Engineer: This site on the branched-chain-amino-acid transaminase from Halothiobacillus mixes nonpolar and aromatic side chains with charged ones. How does a minibinder of 83 residues cover the greasy parts while giving the polar groups partners to replace water?

The target sequence is: MTHFAPFTMQDRGLAYGDGLFETMRLSRGQLSWWPEHFARMSYTCCVLGLPIPDEIDVRVAIDSAVAQSGKSEAVVKLMYTAGSGQRGYLRAEPVEPTLAVLIGDVPAADSQWSVQGLSVGLLKQSGGIPIPALSGLKHLNRLPQVLARMAWTKGVDECLIQDENGLILGGTQSNFYWLENGRWFTPPIQGSAIAGIVRALLCRYLGVTIAPVSIGRLALAQAAALSNAVRGVLPIGCLAGRVLSVDQSMELVARWQRLCDLQANVSAKPLDSAWFALQRQVAVLDSGSQVRCHKMFGEKG

The starting binder is: GREVFIVLQLRKTPEGIKVQLFMVVNDDGYPRPEQFVAITNNPKEVLEEYLEIIKEMYEEAEEEDKPIFEEFIKFVEELISEM

Predicted starting complex, target first:
């Protein structure tokens, strides 16, 4: 039994994009990196001012949908919205969220990617107008990404996007990595870039360092790669017309695959921890630490 | 930098009021959210119990994390005083 309202024509996800989504890989009947996906979902709820759903209730909804599909290999997409609302932008109080679970086929892999790598172009568009408060979030306002996808050059497998200053943000549907002086780097999360789960795991466990990069500096790249939660890590063989060897990016792919084999040992454990729920605005700490406390709405009996 | 959210959620259930107190951290590694959860007919008492646990966590926290717990303690105390 779920504690979520069904979608209606008055759903704020439809009307305003007032919600979030998560996209996960089901492989051999196992949902990959679920604790990390729930952590990102919870963080997004905090930023959007949505109630954080019970993890067990979300997982039950996923497991039910997976069982109904009969699939052991799938893409699992969650959509979580502010539910049906009042007229206009003001949400109902309390918010009655809607959760939808969609089960889809795994997209076809191109067998030559492991040998030749992906062909990656470059777009100047950032995929939308930057809203700093929404940076990195997987929220439902994705029309800019749709338009960016429509603008791809023919014959590429992905395109990198850049901000107004020429700094690379990532791919249209992926995070980006490059090898320089024997070290792997990835751009900071800015603008329309999404804070990817694979990206977080590569940074935490595989030594990927966060640093900004322009297309001109990528002339120094020894190798390059992409990631998303569905496909994992993918090697780049051609970046904006420049041919790259895939030997070193395929080493990163193999390291990622080994980390996936250890997933049960390294995944975060979300349900046995004490939790705290209250937000208030706090001063931004200097030294690069920010503490944000926000009060989210709760029902009072 | 690191963002921390402290979230209180109260929800009526057939068994009582579900009191959830979340701590959600974004530090580019997506550490799991931590939470206290209880179903009760006396939410104030539950928050008082959570407060004592949080004070113990404060005493054992790394020095760089203590300011977060100080803010957390103050906020929960304010919530209790409003009940």
């Amino acid at each position: 039994m779920t504690h979520f309202a069904p979608f209606t024509m008055q759903d704020r996800g439809l009307a305003y994009g007032d919600g979030l989504f998560e996209t996960m890989r089901l492989s051999r009947g196992q949902l990959s990196w679920w604790p990390e996906h729930f952590a990102r979902m919870s963080y997004t709820c905090c930023v959007l001012g949505l109630p954080i759903p019970d993890e067990i209730d979300v997982r039950v909804a996923i497991d039910s949908a997976v069982a109904q599909s009969g699939k052991s290999e799938a893409v699992v997409k969650l959509m979580y919205t502010a539910g049906s609302g009042q007229r206009g932008y003001l949400r109902a109080e309390p918010v009655e969220p809607t959760l939808a679970v969609l089960i889809g086929d795994v997209p076809a892999a191109d067998s030559q990617w492991s040998v030749q790598g992906l062909s990656v172009g470059l777009l100047k568009q950032s995929g939308g107008i930057p809203i700093p408060a929404l940076s990195g979030l997987k929220h439902l306002n994705r029309l800019p990404q749709v338009l960016a996808r429509m603008a791809w050059t023919k014959g590429v497998d992905e395109c990198l996007i850049q901000d107004e200053n020429g700094l690379i943000l990532g791919g249209t549907q992926s995070n980006f990595y490059w090898l320089e002086n024997g070290r792997w780097f990835t751009p900071p999360i800015q603008g329309s870039a999404i804070a990817g789960i694979v990206r977080a795991l590569l940074c935490r466990y595989l030594g990927v360092t966060i640093a900004p990069v322009s297309i001109g500096r990528l002339a120094l790249a020894q190798a390059a790669a992409l990631s998303n939660a569905v496909r994992g890590v993918l090697p780049i063989g051609c970046l904006a017309g420049r041919v790259l060897s895939v030997d070193q990016s395929m080493e990163l792919v193999a390291r990622w695959q080994r980390l996936c084999d250890l997933q049960a040992n390294v995944s975060a454990k979300p349900l046995d921890s004490a939790w705290f729920a209250l937000q208030r605005q706090v001063a931004v700490l200097d030294s690069g630490s920010q503490v944000r406390c926000h009060k989210m709405f709760g029902e009072k009996g | 930098g690191r963002e921390v959210f402290i979230v209180l959620q109260l929800r009526k259930t057939p068994e009582g009021i579900k009191v959830q107190l979340f701590m959600v951290v974004n530090d580019d590694g997506y550490p799991r959210p931590e939470q206290f959860v209880a179903i009760t007919n006396n939410p104030k008492e539950v928050l008082e119990e959570y407060l004592e646990i949080i004070k113990e966590m404060y005493e054992e926290a790394e020095e760089e994390d203590k300011p977060i717990f100080e803010e957390f303690i103050k906020f929960v105390e304010e919530l209790i005083s409003e009940m």

Analyst: Comparing each variant with the running best offers clues. All structures and binding outcomes here are computed predictions, and none is an experimental measurement.

Engineer: What does V7I/Q35L do to the starting binder?

Analyst: Predicted binding is greatly reduced, so the start remains the running best. Binder V7, in the first strand, rests against target I52, while Q35, in the third, grazes target W275 and F276. The variant cannot be placed reliably on the target. A bulkier isoleucine may crowd I52, but either edit could be responsible.

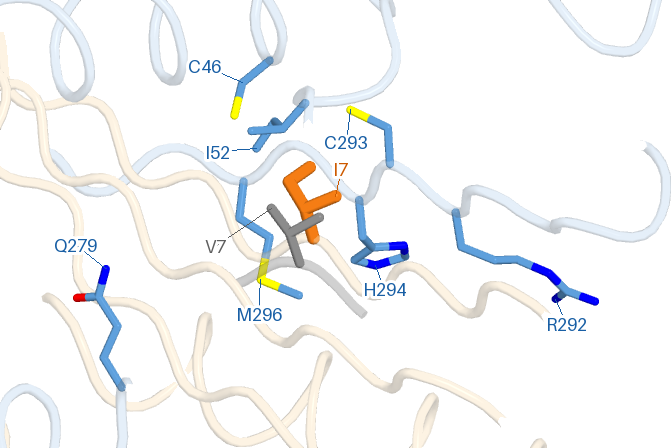
Binder edit V7I is shown with target residues including C46 and I52, with the old side chain gray, the new one orange and the target's residues blue. Dashes in these pictures mark polar contacts in a single prediction; the description keeps to bonds found in a majority of the models.

Engineer: And P31F, in the third strand?

Analyst: Predicted binding is essentially unchanged, and the edit is not kept. Proline only brushes target A39, whereas phenylalanine lies against target A39, R40, Y43 and A195. However, the binder shifts: its Y30 trades target A39 and R40 for R204, and its Q20 loses a hydrogen bond to target D54. The gains and losses may cancel.

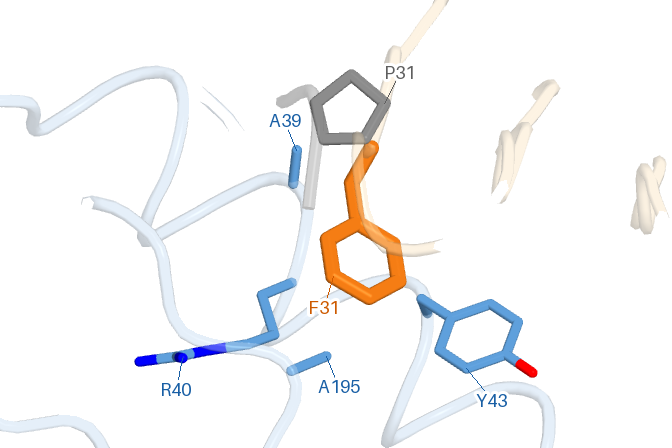
P31F is shown with target A39, R40, Y43 and A195, with the old binder laid onto the new pose.

Engineer: How does I6F/I53E fare?

Analyst: It is a better predicted binder and becomes the running best. In the first strand, I6 skims target R292, C293 and H294, while F6 makes a backbone-to-backbone hydrogen bond with H294. The ring cannot form that bond itself, so it may help by repositioning the strand. Binder position 53, in the first helix, has no lasting contact before or after. As the pose moves, binder K18 gains a salt bridge to target D57, though binder Q20 and F36 lose contacts. Neither edit can be credited alone.

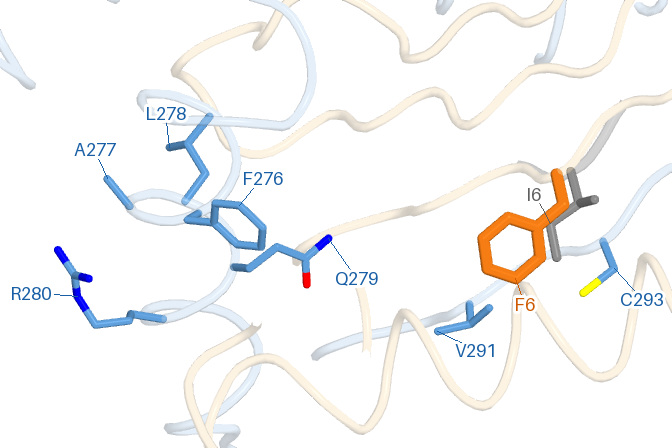
I6F is shown with target residues including F276, Q279, V291 and C293.

Engineer: What about Q9S/Y30L?

Analyst: Computed binding goes down sharply, and both edits are dropped. Binder Q9 touches target P51 and I52 and hydrogen-bonds to the I52 backbone, while binder Y30 covers target A39, R40, A195 and I197. No dependable pose emerges for the variant. Serine may be too short for that bond, and leucine lacks tyrosine's broad ring, but the effects cannot be separated.

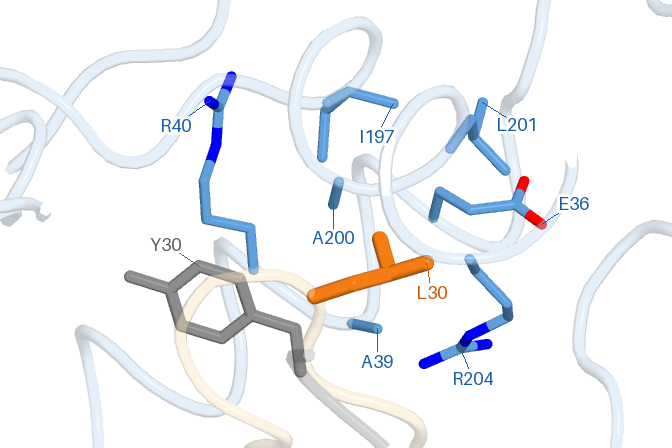
Y30L is shown with target residues including A39, R40, I197 and A200.

Engineer: What happens with P33N?

Analyst: This edit is expected to enhance affinity, and it is carried forward. The third-strand proline leans on target F38 and A39. Asparagine keeps the A39 contact and hydrogen-bonds to target S42, so pairing an amide with that hydroxyl plausibly helps. The binder also resettles, with its P31 taking over target A39 and R40 from its Y30, and its R32 losing a salt bridge to target E55.

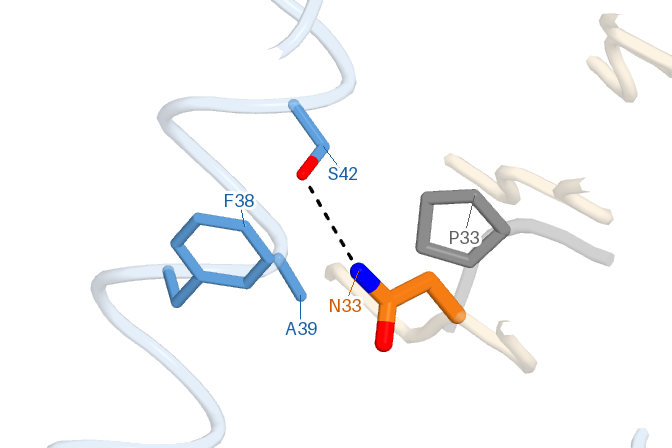
P33N is shown with target F38, A39 and S42.

Engineer: And K18T, in the second strand?

Analyst: It scores below the running best, so lysine stays. Binder K18 forms salt bridges with target D54 and D57, while threonine only grazes target M1 in a shifted pose. A short, neutral side chain probably lacks both the reach and the charge for this acidic patch.

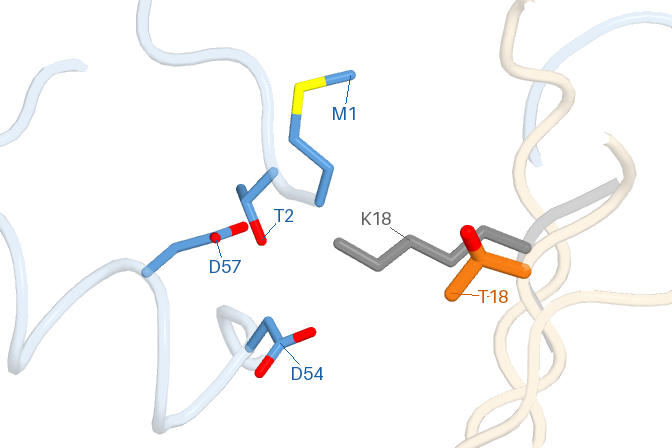
K18T is shown with target M1, T2, D54 and D57.

Engineer: What comes of V24Y/D65N?

Analyst: It is a much poorer predicted binder and is set aside. Binder V24, in the second strand, nestles against target S42, Y43 and C46. Binder D65, in the second helix, touches target L271 and D272 and hydrogen-bonds to the D272 backbone. The variant has no trustworthy placement. Tyrosine may be too large for the valine's space, although D65N could contribute.

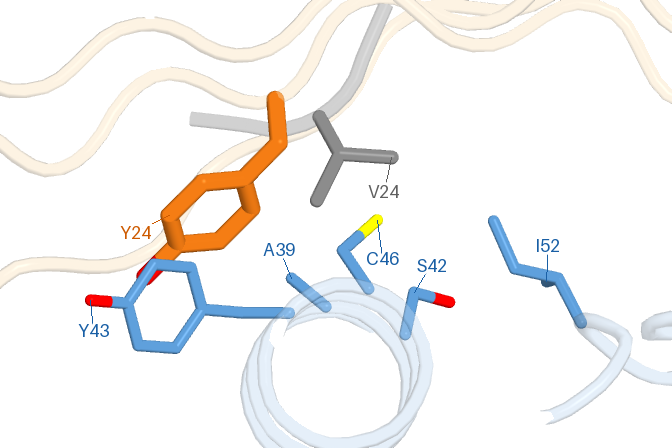
V24Y is shown with target residues including S42, Y43 and C46.

Engineer: How about V4P, in the first strand?

Analyst: Predicted binding is severely reduced, so valine is retained. Binder V4 lies against target M296, and their backbones share a hydrogen bond. Proline holds no steady contact, and the hydrogen bonds from binder F6 to target H294 and binder N26 to target Y43 vanish too. Proline has no backbone NH and fits strands poorly, which likely disrupts the pairing with the target's strand.

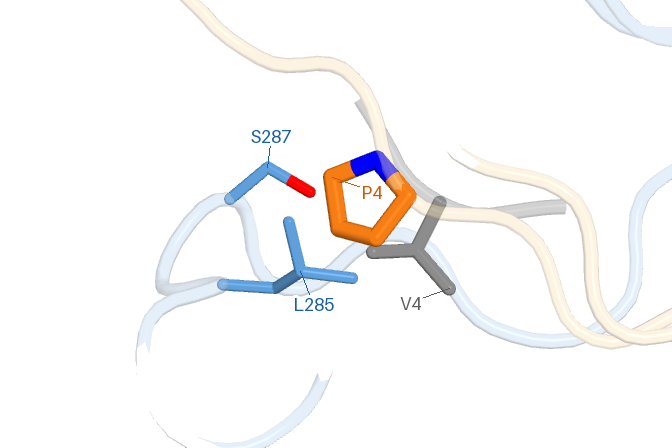
V4P is shown with target L285 and S287, with the old binder laid onto the new pose.

Engineer: Where does Q20R/P67L land?

Analyst: It scores below the running best and is not adopted. Binder Q20 only skims target I52, P53 and D54, whereas arginine hydrogen-bonds to the backbones of I52 and P53. Yet the pose shifts, and binder K18 loses its salt bridge to target D57, which may outweigh the new bonds. Binder position 67 has no steady contact either way, but replacing its proline could alter the second helix.

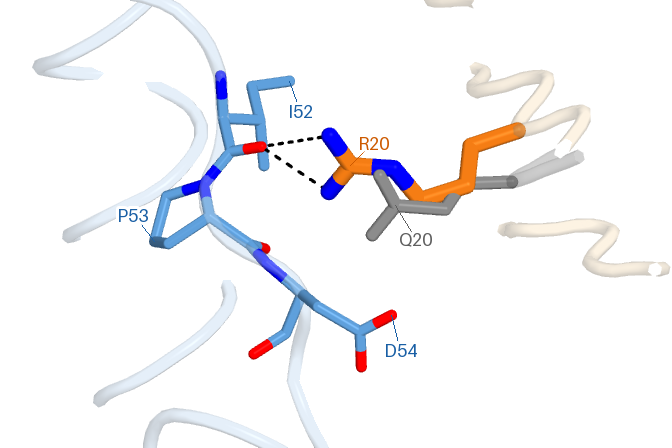
Q20R is shown with target I52, P53 and D54.

Engineer: What does P31F/E34V/E78D give?

Analyst: Computed binding goes up, making this the running best. Binder P31 touches target A39, R40 and I197, while F31 spreads across A39, R40, Y43 and A195, a surface suited to an aromatic ring. Binder V34 brushes target L271, where glutamate has no steady partner, and shortening binder E78 costs a salt bridge to target R280. Binder K12 also gains hydrogen bonds to target S287 and G288. Since P31F alone is neutral in the starting binder, the gain may depend on its companions or on earlier edits.

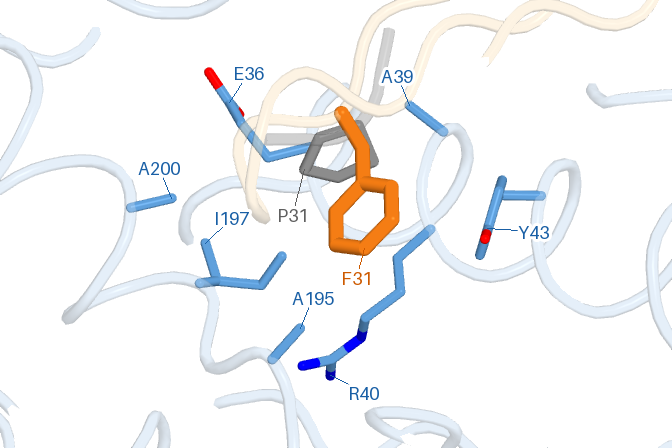
P31F is shown with target residues including A39, R40, Y43 and A195.

Engineer: And the loop edit E15Q?

Analyst: It scores about level with the running best, and E15 stays. Glutamate lightly touches target V282, A283 and V284, and glutamine just grazes A283. Binder K12 loses its contacts with target S287 and G288, which suggests that they contribute little.

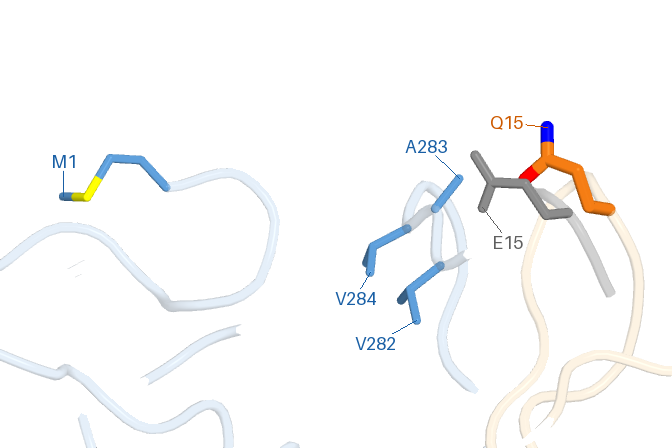
E15Q is shown with target M1, V282, A283 and V284.

Engineer: What about F75W, in the second helix?

Analyst: Computed binding hardly moves, so the edit is left out. Phenylalanine rests on target H294, and the larger tryptophan also reaches target R292, while binder K12 loses its backbone bond to target G288. There seems to be room for a bigger ring but no net benefit.

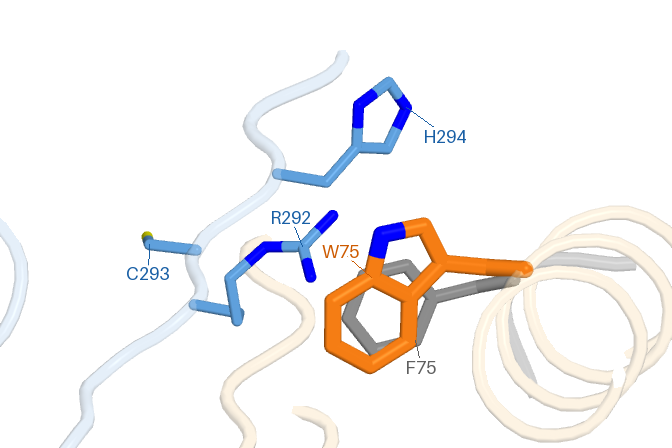
F75W is shown with target R292, C293 and H294.

Engineer: How does R2K/E53D/E71D compare?

Analyst: Predicted binding is about the same, and the running best stands. Binder K2 forms a backbone hydrogen bond with target F297, which arginine only brushes. Binder D53 gains a salt bridge to target R280, and binder position 71 trades contact with target M296 for a salt bridge to K295. Meanwhile, binder E3 loses its own bridge to K295, and binder V4 its backbone bond to M296. These charge-preserving edits appear mostly to redistribute contacts.

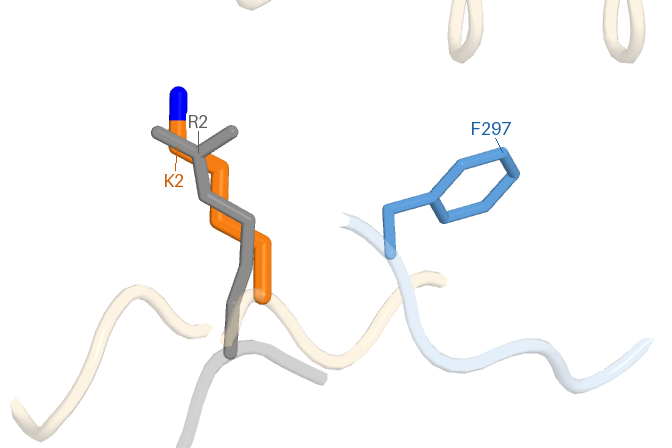
R2K is shown with target F297.

Engineer: And Q20M/F22N, both in the second strand?

Analyst: Predicted binding is improved, and both edits are kept. Methionine settles against target D54, which glutamine only skims, and asparagine maintains the contact that phenylalanine makes with target I52. Binder Q35 gains a hydrogen bond to the target P53 backbone, while binder K12 loses contacts with target S287 and G288. A smaller residue at binder position 22 may let the strands fit this loop better, but neither edit is isolated.

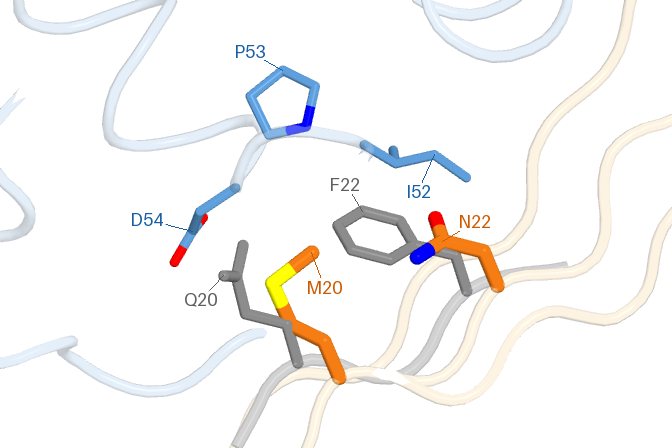
Q20M/F22N is shown with target I52, P53 and D54.

Engineer: What is the effect of V24G/E53Q/L79Q?

Analyst: It is expected to reduce affinity and is not carried forward. Glycine gives up the valine's contacts with target S42, Y43 and C46. The pose shifts, separating binder F5 from target V47 and binder M57 from target A274. Binder position 53 still has no steady partner, while binder Q79 adds a hydrogen bond to target K295 that leucine cannot make. A gap at position 24 is a plausible cause, though the other edits may matter.

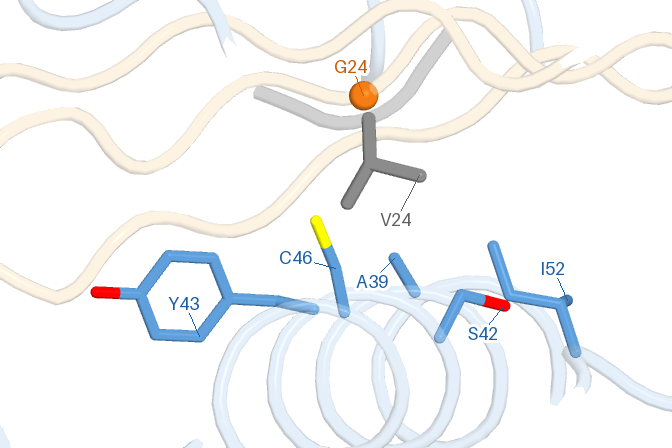
V24G is shown with target residues including S42, Y43 and C46.

Engineer: Which design is best overall?

Analyst: The one combining I6F/I53E, P33N, P31F/E34V/E78D and Q20M/F22N. It is a far better predicted binder than the start, with a confidently modelled interface.

Its sequence is: GREVFFVLQLRKTPEGIKVMLNMVVNDDGYFRNVQFVAITNNPKEVLEEYLEEIKEMYEEAEEEDKPIFEEFIKFVEDLISEM

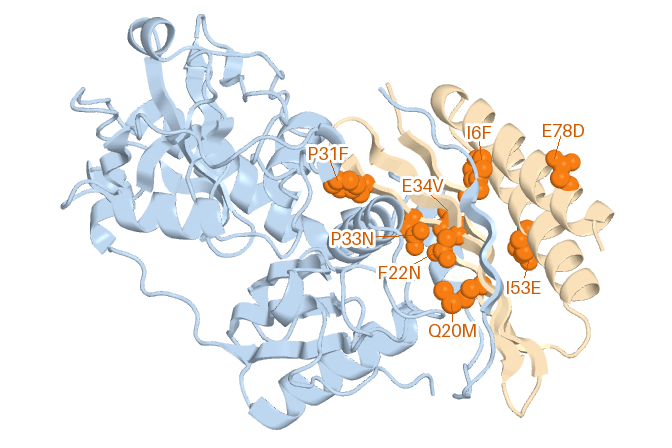
The whole final complex is shown with the target pale blue, the binder pale orange and the side chains that differ from the start as orange spheres.

Engineer: So what does this target want from a binder?

Analyst: The predictions favor strands that lay nonpolar side chains across target Y43, C46, V47 and I52: an aromatic F5 and compact V7 and V24. Around them sit polar partners, with binder E3 and N26 hydrogen-bonding to target Y43, and binder Q9 and Q35 to the target backbone from I52 to E55. Single edits support a long, positive K18 facing target D54 and D57, and N33 beside target A39, although its bond to S42 is absent from the final model. Binder rings Y30 and F31 cover the surface around target A200 and R40, while F6, M20 and N22 are favored only as parts of combinations.

The predictions argue against proline at binder position 4 and a short, neutral residue at 18. Less certainly, because those edits come in groups, they disfavor a large ring or glycine at 24, extra bulk at 7, arginine at 20 and smaller residues at 9 and 30. An added contact is best judged together with whatever it displaces elsewhere.